Engineer: The starting design is a nanobody against a Tsi6 domain-containing protein from Bacteroidota.

Target: MYTDLEDNLTKKYYHEIVGKALLQAKEEYERSPDTPMNISFYNQLLDIKKTVIDHNEVYTKDEAYKKYPMAVMITRNFVAEEANIDYANMLKDIVWGISLYPTMIEE

Nanobody: QLQLVESGGGLVQAGGSLRLSCTASGSAEIMGWFRQGPGKEREFVAYIFVSGGDTYYADSVKGRFTISRDNAKNTLYLQMNSLKSEDTAVYYCAAIRDLSRLDFDVWGKGTRVTVSS

The predicted pose of the binder on its target:
């Protein structure tokens, strides 16, 4: 069961959900490699890890949403399984959290 | 309260063109189009940022469909060219009013597009 980032707004938790999302995005790409959205999500998550987490680059909310469209593209409205709802929530939270990351406490 | 009303759906031959419209009764941050084909789940088609006009497309429609807005009329458009049978679907206008969680929380009732061979 997914815990919303808003309810645990820490760098440790942000790193955890980025890692979990990367694993799932990779699995979905490997399962359906001819689905262009799957590789796009994986590449966006890798870029977030590199820029936001590893290099501490700072983005405004607007910059993050324009740079990482995956949060807009994935929907919660038509998802049948809880694990896929959790993935959608996780992707949206990861992008939502970009502008907040520099101010998050460590743990 | 934001309301969205689609129009412009209909029957069109493969290779043809059609323009969908969506009139909004209020403001939004992002507007977009989704579609649901027979026996399929609803899928993303395109969206546009109301401010600045940046656009994004599903790969299956890139180069054939164009999303745009007329800000004075508060109207969203989807120009669909080079239509294929797989474009047959109910097309939904949708909006995100609040960038906090990026939820498409307002939906139109849809307009039907049928592409005949």
């Amino acid at each position: 069961m997914y815990t919303d980032l808003e309810d645990n707004l820490t760098k440790k938790y942000y790193h955890e959900i980025v890692g979990k999302a990367l694993l799932q995005a990779k699995e979905e790409y490997e399962r359906s490699p001819d689905t262009p959205m799957n590789i796009s999500f994986y590449n966006q998550l890798l870029d977030i890890k590199k820029t936001v987490i590893d290099h501490n680059e700072v983005y405004t909310k607007d910059e993050a949403y324009k740079k990482y469209p995956m949060a807009v593209m994935i929907t919660r409205n038509f998802v049948a399984e809880e694990a896929n709802i959790d993935y959608a929530n996780m992707l949206k939270d990861i992008v939502w959290g970009i502008s907040l990351y520099p101010t998050m406490i460590e743990e | 309260q934001l309301q969205l009303v689609e129009s412009g759906g209909g029957l069109v031959q493969a290779g043809g063109s059609l323009r969908l419209s969506c009139t909004a009764s209020g403001s939004a941050e992002i507007m977009g189009w989704f579609r649901q084909g027979p026996g399929k789940e609803r899928e993303f088609v395109a969206y546009i940022f109301v401010s600045g006009g940046d656009t994004y497309y599903a790969d299956s429609v890139k180069g054939r469909f164009t999303i745009s807005r007329d800000n004075a009329k508060n109207t969203l458009y989807l120009q669909m060219n080079s239509l294929k049978s797989e474009d047959t679907a109910v097309y939904y206008c949708a909006a995100i009013r609040d960038l906090s969680r990026l939820d498409f929380d307002v939906w139109g009732k849809g307009t039907r597009v049928t592409v005949s061979s």

How does it sit?

Analyst: With each chain numbered sequentially, nanobody Phe34, Arg42, Phe44, Tyr47, Phe104 and Trp107 cover the target's helix and loop from Pro69 to Phe78. Nanobody residues 99 to 103 reach target Tyr65, Arg76, Lys92, Asp93 and Trp96. All structures, gains, losses and ties here are computed, not measured.

Engineer: Each step is compared with the parent sequence, the best so far. Nanobody Asp103 forms a salt bridge with target Arg76. Would D103F mature affinity?

Analyst: No, predicted affinity erodes. The variant has no reliable pose, but losing the charge pair is a likely cause.

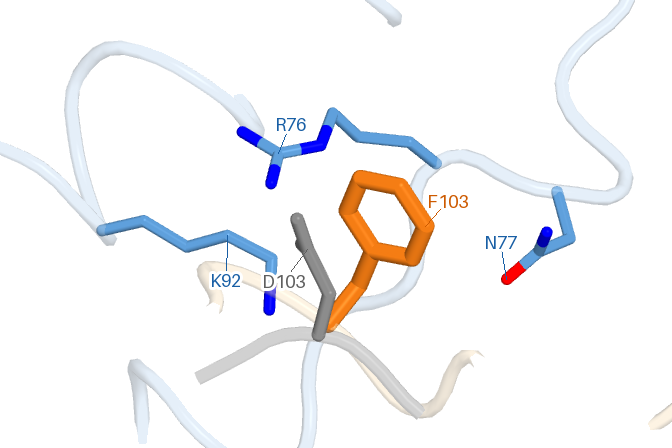
D103F laid onto the parent's pose near target Arg76 and Lys92, with the old side chain gray, the new orange and target residues blue. Here and below, any dashes link polar atoms that lie close in one sampled model; the text follows the consensus of the predictions, so the two can differ.

Engineer: Nanobody Ser100 hydrogen-bonds through its backbone to target Trp96. Claim: S100R binds better. Agree?

Analyst: Disagree; it is predicted to bind worse. Its placement is uncertain, though nearby target Lys61 might repel arginine.

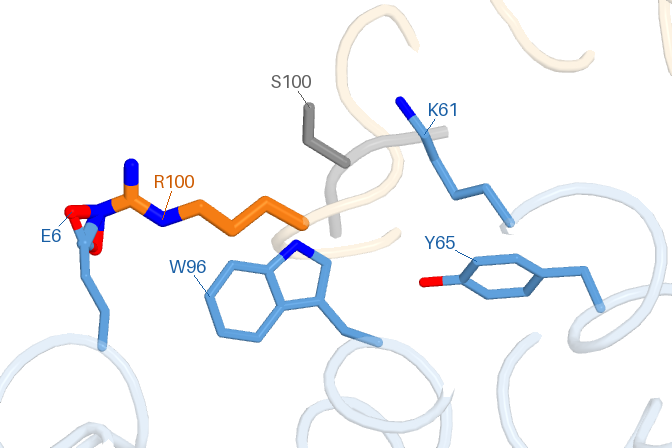
S100R near target Lys61 and Trp96.

Engineer: Nanobody Leu102 touches target Tyr65, Ala71 and Val72, and its backbone bonds to Lys92. Is binding predicted to drop with L102Y?

Analyst: No, to rise, and the mutation is kept. Tyrosine retains the backbone bond, lies against target Tyr65, Lys92 and Trp96, and hydrogen-bonds to Asp93. Nanobody Asp103 also gains a salt bridge to target Lys92. These additions probably outweigh the backbone bonds lost at nanobody positions 99 and 100.

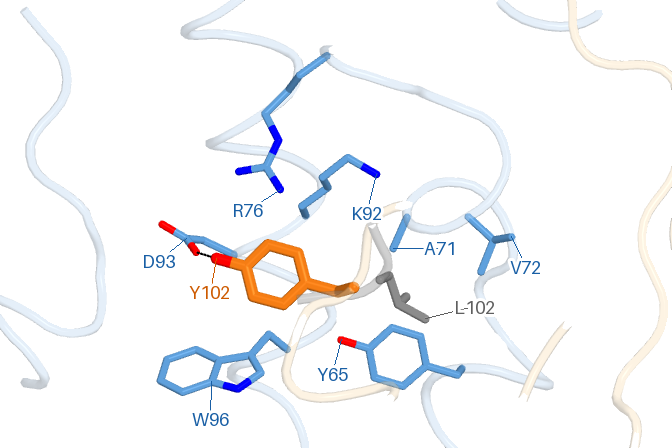
L102Y among target Tyr65, Lys92, Asp93 and Trp96.

Engineer: Nanobody Asp103 now pairs with target Arg76 and Lys92 and hydrogen-bonds to Thr75. How does D103Q fare?

Analyst: Far worse in the prediction, with no dependable pose. Glutamine can hydrogen-bond but is neutral, suggesting that polarity alone is insufficient between two positive residues.

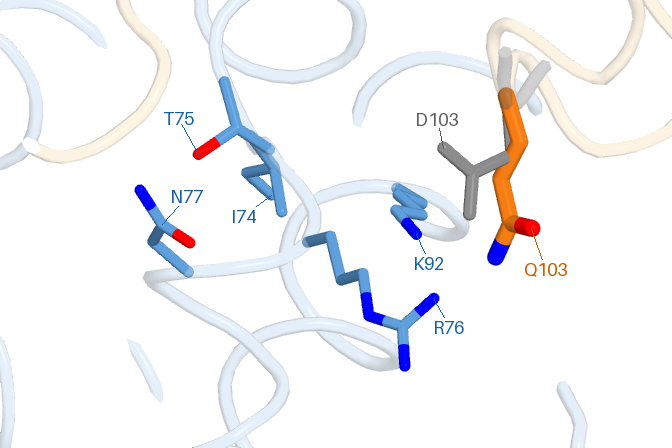
D103Q near target Thr75, Arg76 and Lys92.

Engineer: What's the verdict on D103Y, replacing that same bridging aspartate?

Analyst: Unfavorable: much weaker predicted binding. Its contacts are unresolved, but tyrosine also lacks the charge this site seems to need.

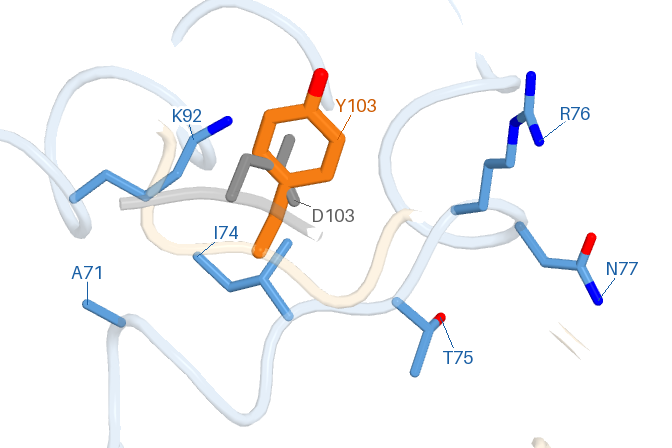
D103Y near target Arg76 and Lys92.

Engineer: Nanobody Ser100 now only grazes target Lys61 and Trp96. Would S100Y mature affinity?

Analyst: No, predicted affinity stays flat, so serine stays. The ring rests on target Trp96, but nanobody Tyr102 loses its bond to target Asp93, so gains and losses may cancel.

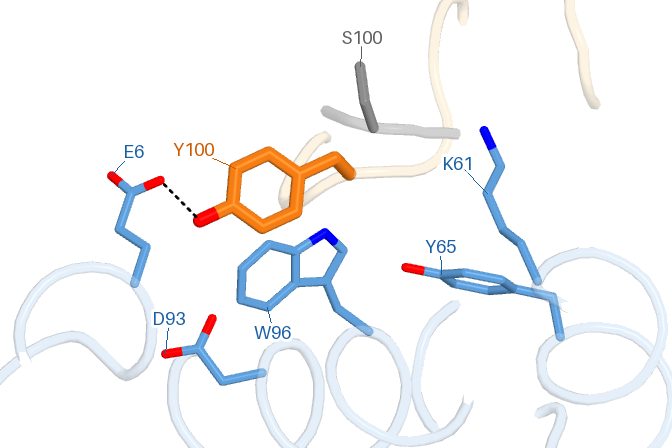
S100Y near target Asp93 and Trp96.

Engineer: Nanobody Asp54 lies against target Lys66. Claim: D54S is the better binder. Agree?

Analyst: Disagree; modelled binding weakens. No clear pose emerges, though serine presumably gives up an attraction to the positive lysine.

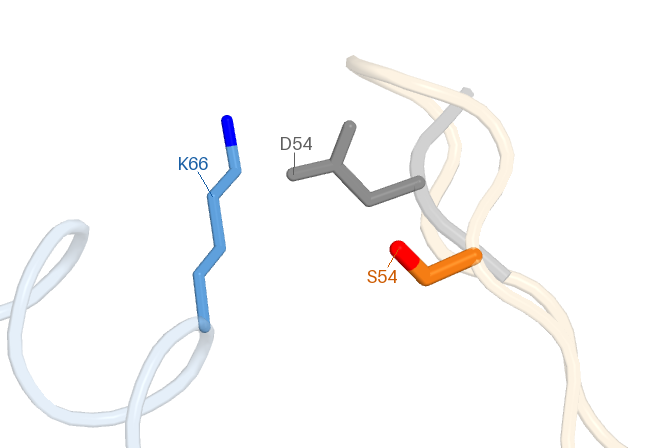
D54S beside target Lys66.

Engineer: Nanobody Tyr47 covers target Pro69 and Val72. Does Y47W lower predicted binding?

Analyst: Yes, sharply. The geometry is uncertain, but the larger ring system may not fit this hydrophobic patch.

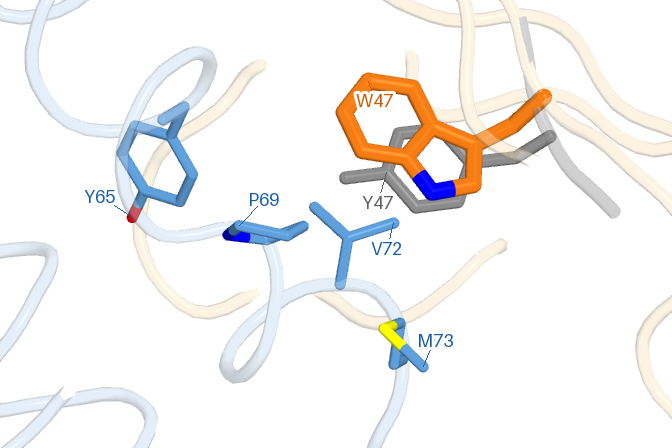
Y47W near target Pro69 and Val72.

Engineer: Nanobody Tyr102 engages target Tyr65, Lys92, Asp93 and Trp96. How does Y102S compare?

Analyst: It is predicted to fare about equally, and tyrosine stays. Serine merely brushes target Lys92, but a new salt bridge from nanobody Arg101 to target Glu6 may compensate.

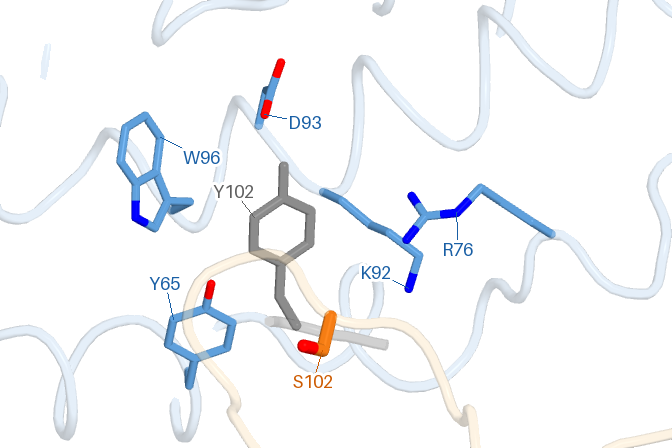
Y102S near target Tyr65, Lys92 and Trp96.

Engineer: Nanobody Arg101 hardly reaches target Arg76 in the parent sequence. What's the verdict on R101P?

Analyst: Indifferent: no real predicted change, so arginine remains. Proline makes no lasting contact, and there was apparently little to lose.

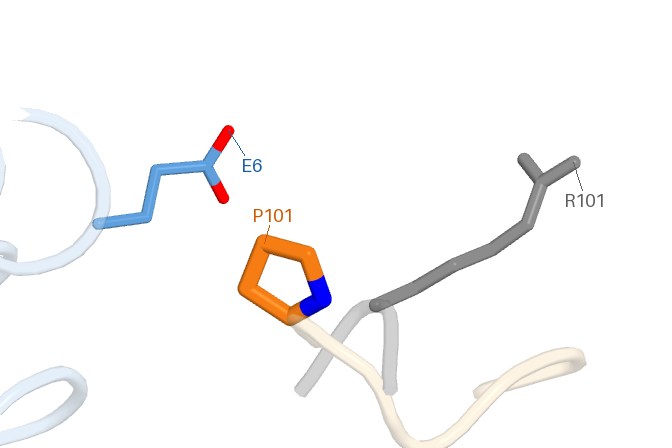
R101P near target Glu6.

Engineer: Back to nanobody Tyr102, with its ring packing and bond to target Asp93. Would Y102F mature affinity?

Analyst: No, predicted affinity falls steeply, with no trustworthy pose. A hydroxyl may matter, since tyrosine and serine both do better. Yet serine also lacks that bond, so the contacts don't explain the large loss.

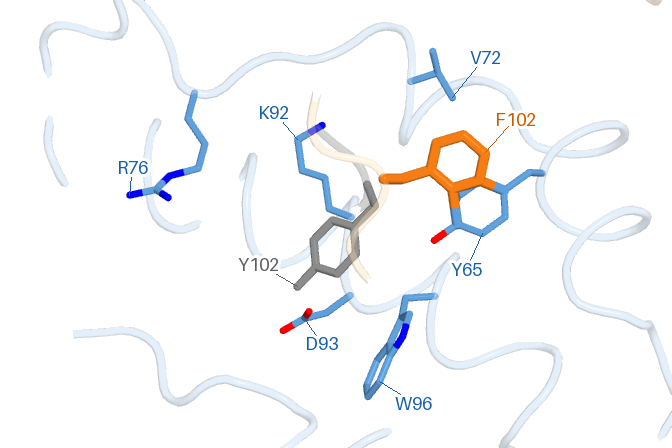
Y102F near target Lys92, Asp93 and Trp96.

Engineer: Nanobody Leu99 leans on target Lys61 and Tyr65. Claim: L99V binds better. Agree?

Analyst: Agree, predicted binding improves, and valine joins the parent sequence. Its backbone bonds to target Lys61, while nanobody Arg101 pairs with target Glu6 and Asp93 and meets Trp96. Nanobody Tyr102 loses some packing and its bond to target Asp93. The shorter, branched side chain may let the loop settle differently.

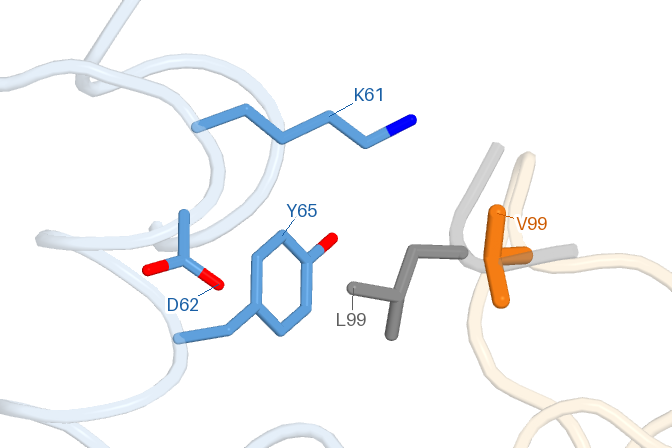
L99V near target Lys61 and Tyr65.

Engineer: Suppose Y47D replaces the nanobody ring over target Pro69 and Val72. Is binding predicted to drop?

Analyst: Yes, greatly. The variant can't be placed reliably, but a short, charged side chain probably suits those nonpolar residues poorly.

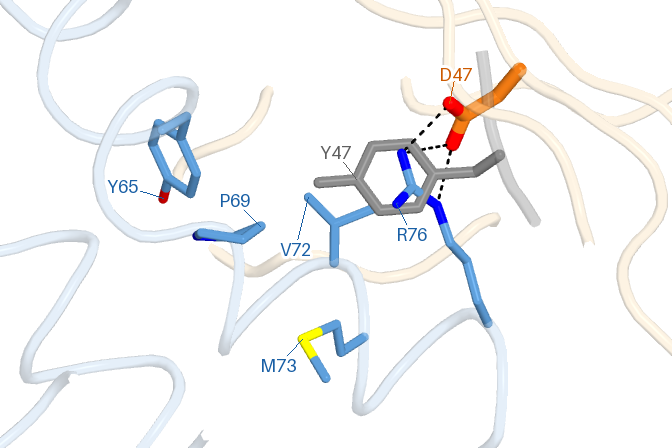
Y47D near target Pro69 and Val72.

Engineer: Nanobody Phe49 now just skims target Tyr65. How does F49Y fare?

Analyst: Far better in the prediction, and it carries forward. Tyrosine settles against target Lys66, and nanobody Trp107 gains contact with target Thr75. A polar ring tip may suit the charged surroundings, though these modest changes hardly explain the gain's size.

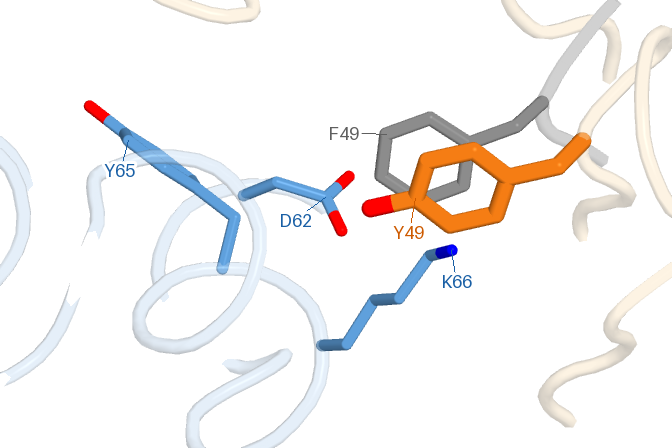
F49Y near target Asp62, Tyr65 and Lys66.

Engineer: With nanobody Tyr49 against target Lys66, what's the verdict on Y49Q?

Analyst: Unfavorable: far weaker computed binding. Glutamine scarcely reaches that lysine, suggesting that a polar group needs the ring's packing surface too.

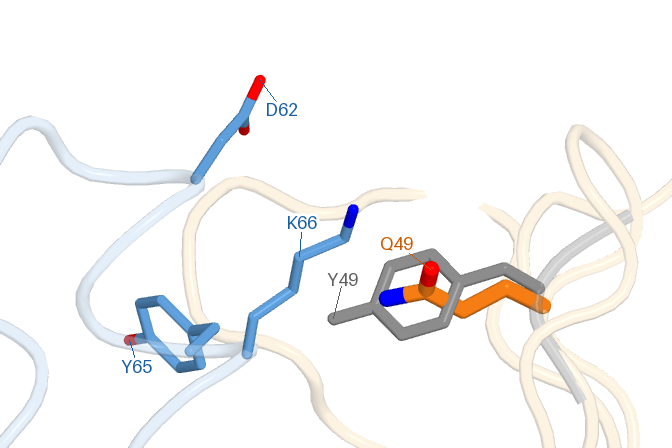
Y49Q near target Tyr65 and Lys66.

Engineer: Nanobody Val99 now has only glancing contact with target Lys61. Would V99D mature affinity?

Analyst: No, expected affinity declines. Aspartate finds no stable partner, and nanobody Ser100 loses a backbone bond to target Lys61. This position may act mainly through loop shape.

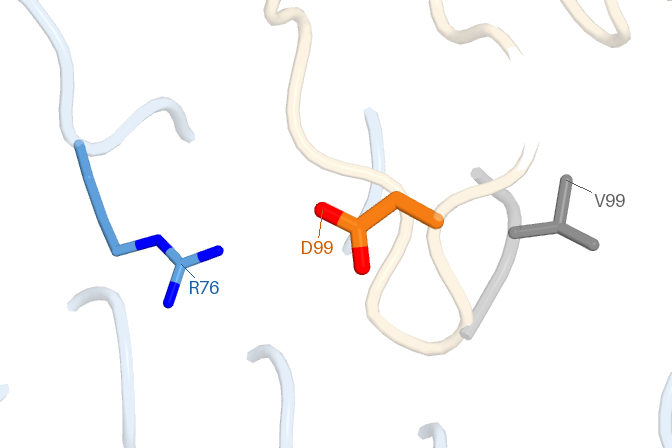
V99D near target Arg76, with the parent laid onto the new pose.

Engineer: Nanobody Phe104 rests on target Val72, and its backbone bonds to target Asn77. Claim: F104Q binds better. Agree?

Analyst: Disagree; it is predicted to bind far worse. Glutamine holds neither contact, and the nanobody shifts, separating its Arg42 from target Phe78. The ring likely serves as a hydrophobic anchor.

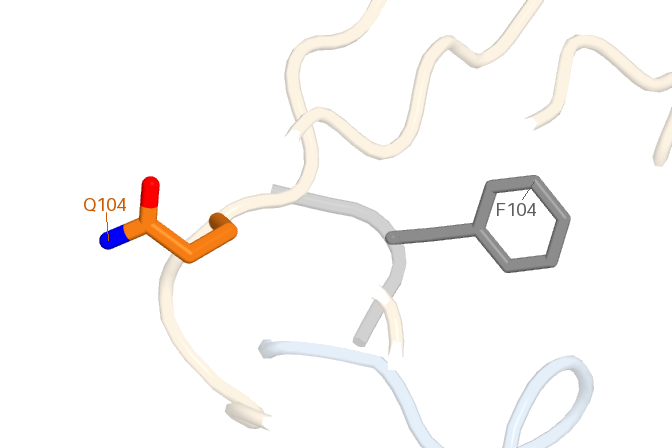
F104Q with the parent laid onto the new pose and no target residue near enough to draw.

Engineer: Nanobody Asp103 still bridges target Arg76 and Lys92. Is binding predicted to drop with D103W?

Analyst: Yes, severely. Tryptophan contacts target Ile74, Val79 and Lys92 in a shifted pose, but that packing apparently cannot replace the salt bridges.

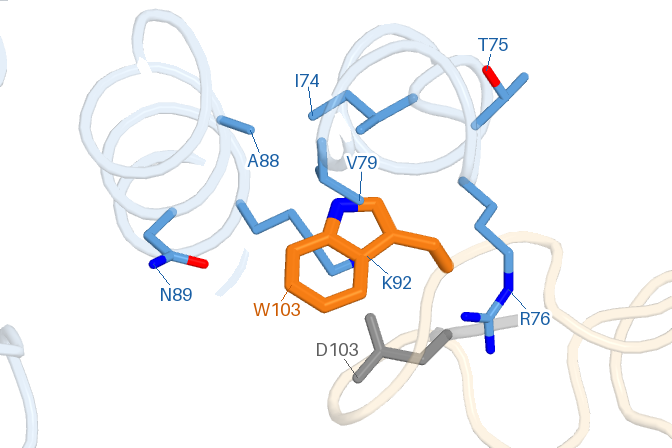
D103W among target Ile74, Arg76, Val79 and Lys92.

Engineer: Which design ranks best overall?

Analyst: F49Y/L99V/L102Y, which has a confidently modelled interface and is predicted to bind far better than the start.

Its sequence: QLQLVESGGGLVQAGGSLRLSCTASGSAEIMGWFRQGPGKEREFVAYIYVSGGDTYYADSVKGRFTISRDNAKNTLYLQMNSLKSEDTAVYYCAAIRDVSRYDFDVWGKGTRVTVSS

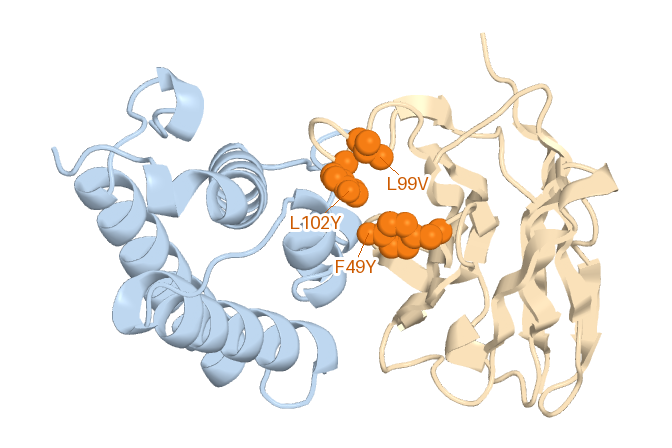
The final complex, with the target pale blue, the nanobody pale orange and the F49Y/L99V/L102Y side chains as orange spheres.

Engineer: What does this target want from a binder?

Analyst: The predictions favor a hydrophobic center with complementary charges around it. Nanobody Tyr47 and Phe104 cover the target's Pro69 and Val72 patch. Nanobody Asp103 meets target Arg76 and Lys92, while nanobody Asp54 and Tyr49 engage target Lys66. In the nanobody's loop, they favor valine at 99 and tyrosine at 102, where serine was comparable in an earlier parent sequence.

They disfavor neutral replacements for nanobody Asp103 or Asp54, tryptophan or aspartate at 47, glutamine at 49 or 104, aspartate at 99, arginine at 100 and phenylalanine at 102.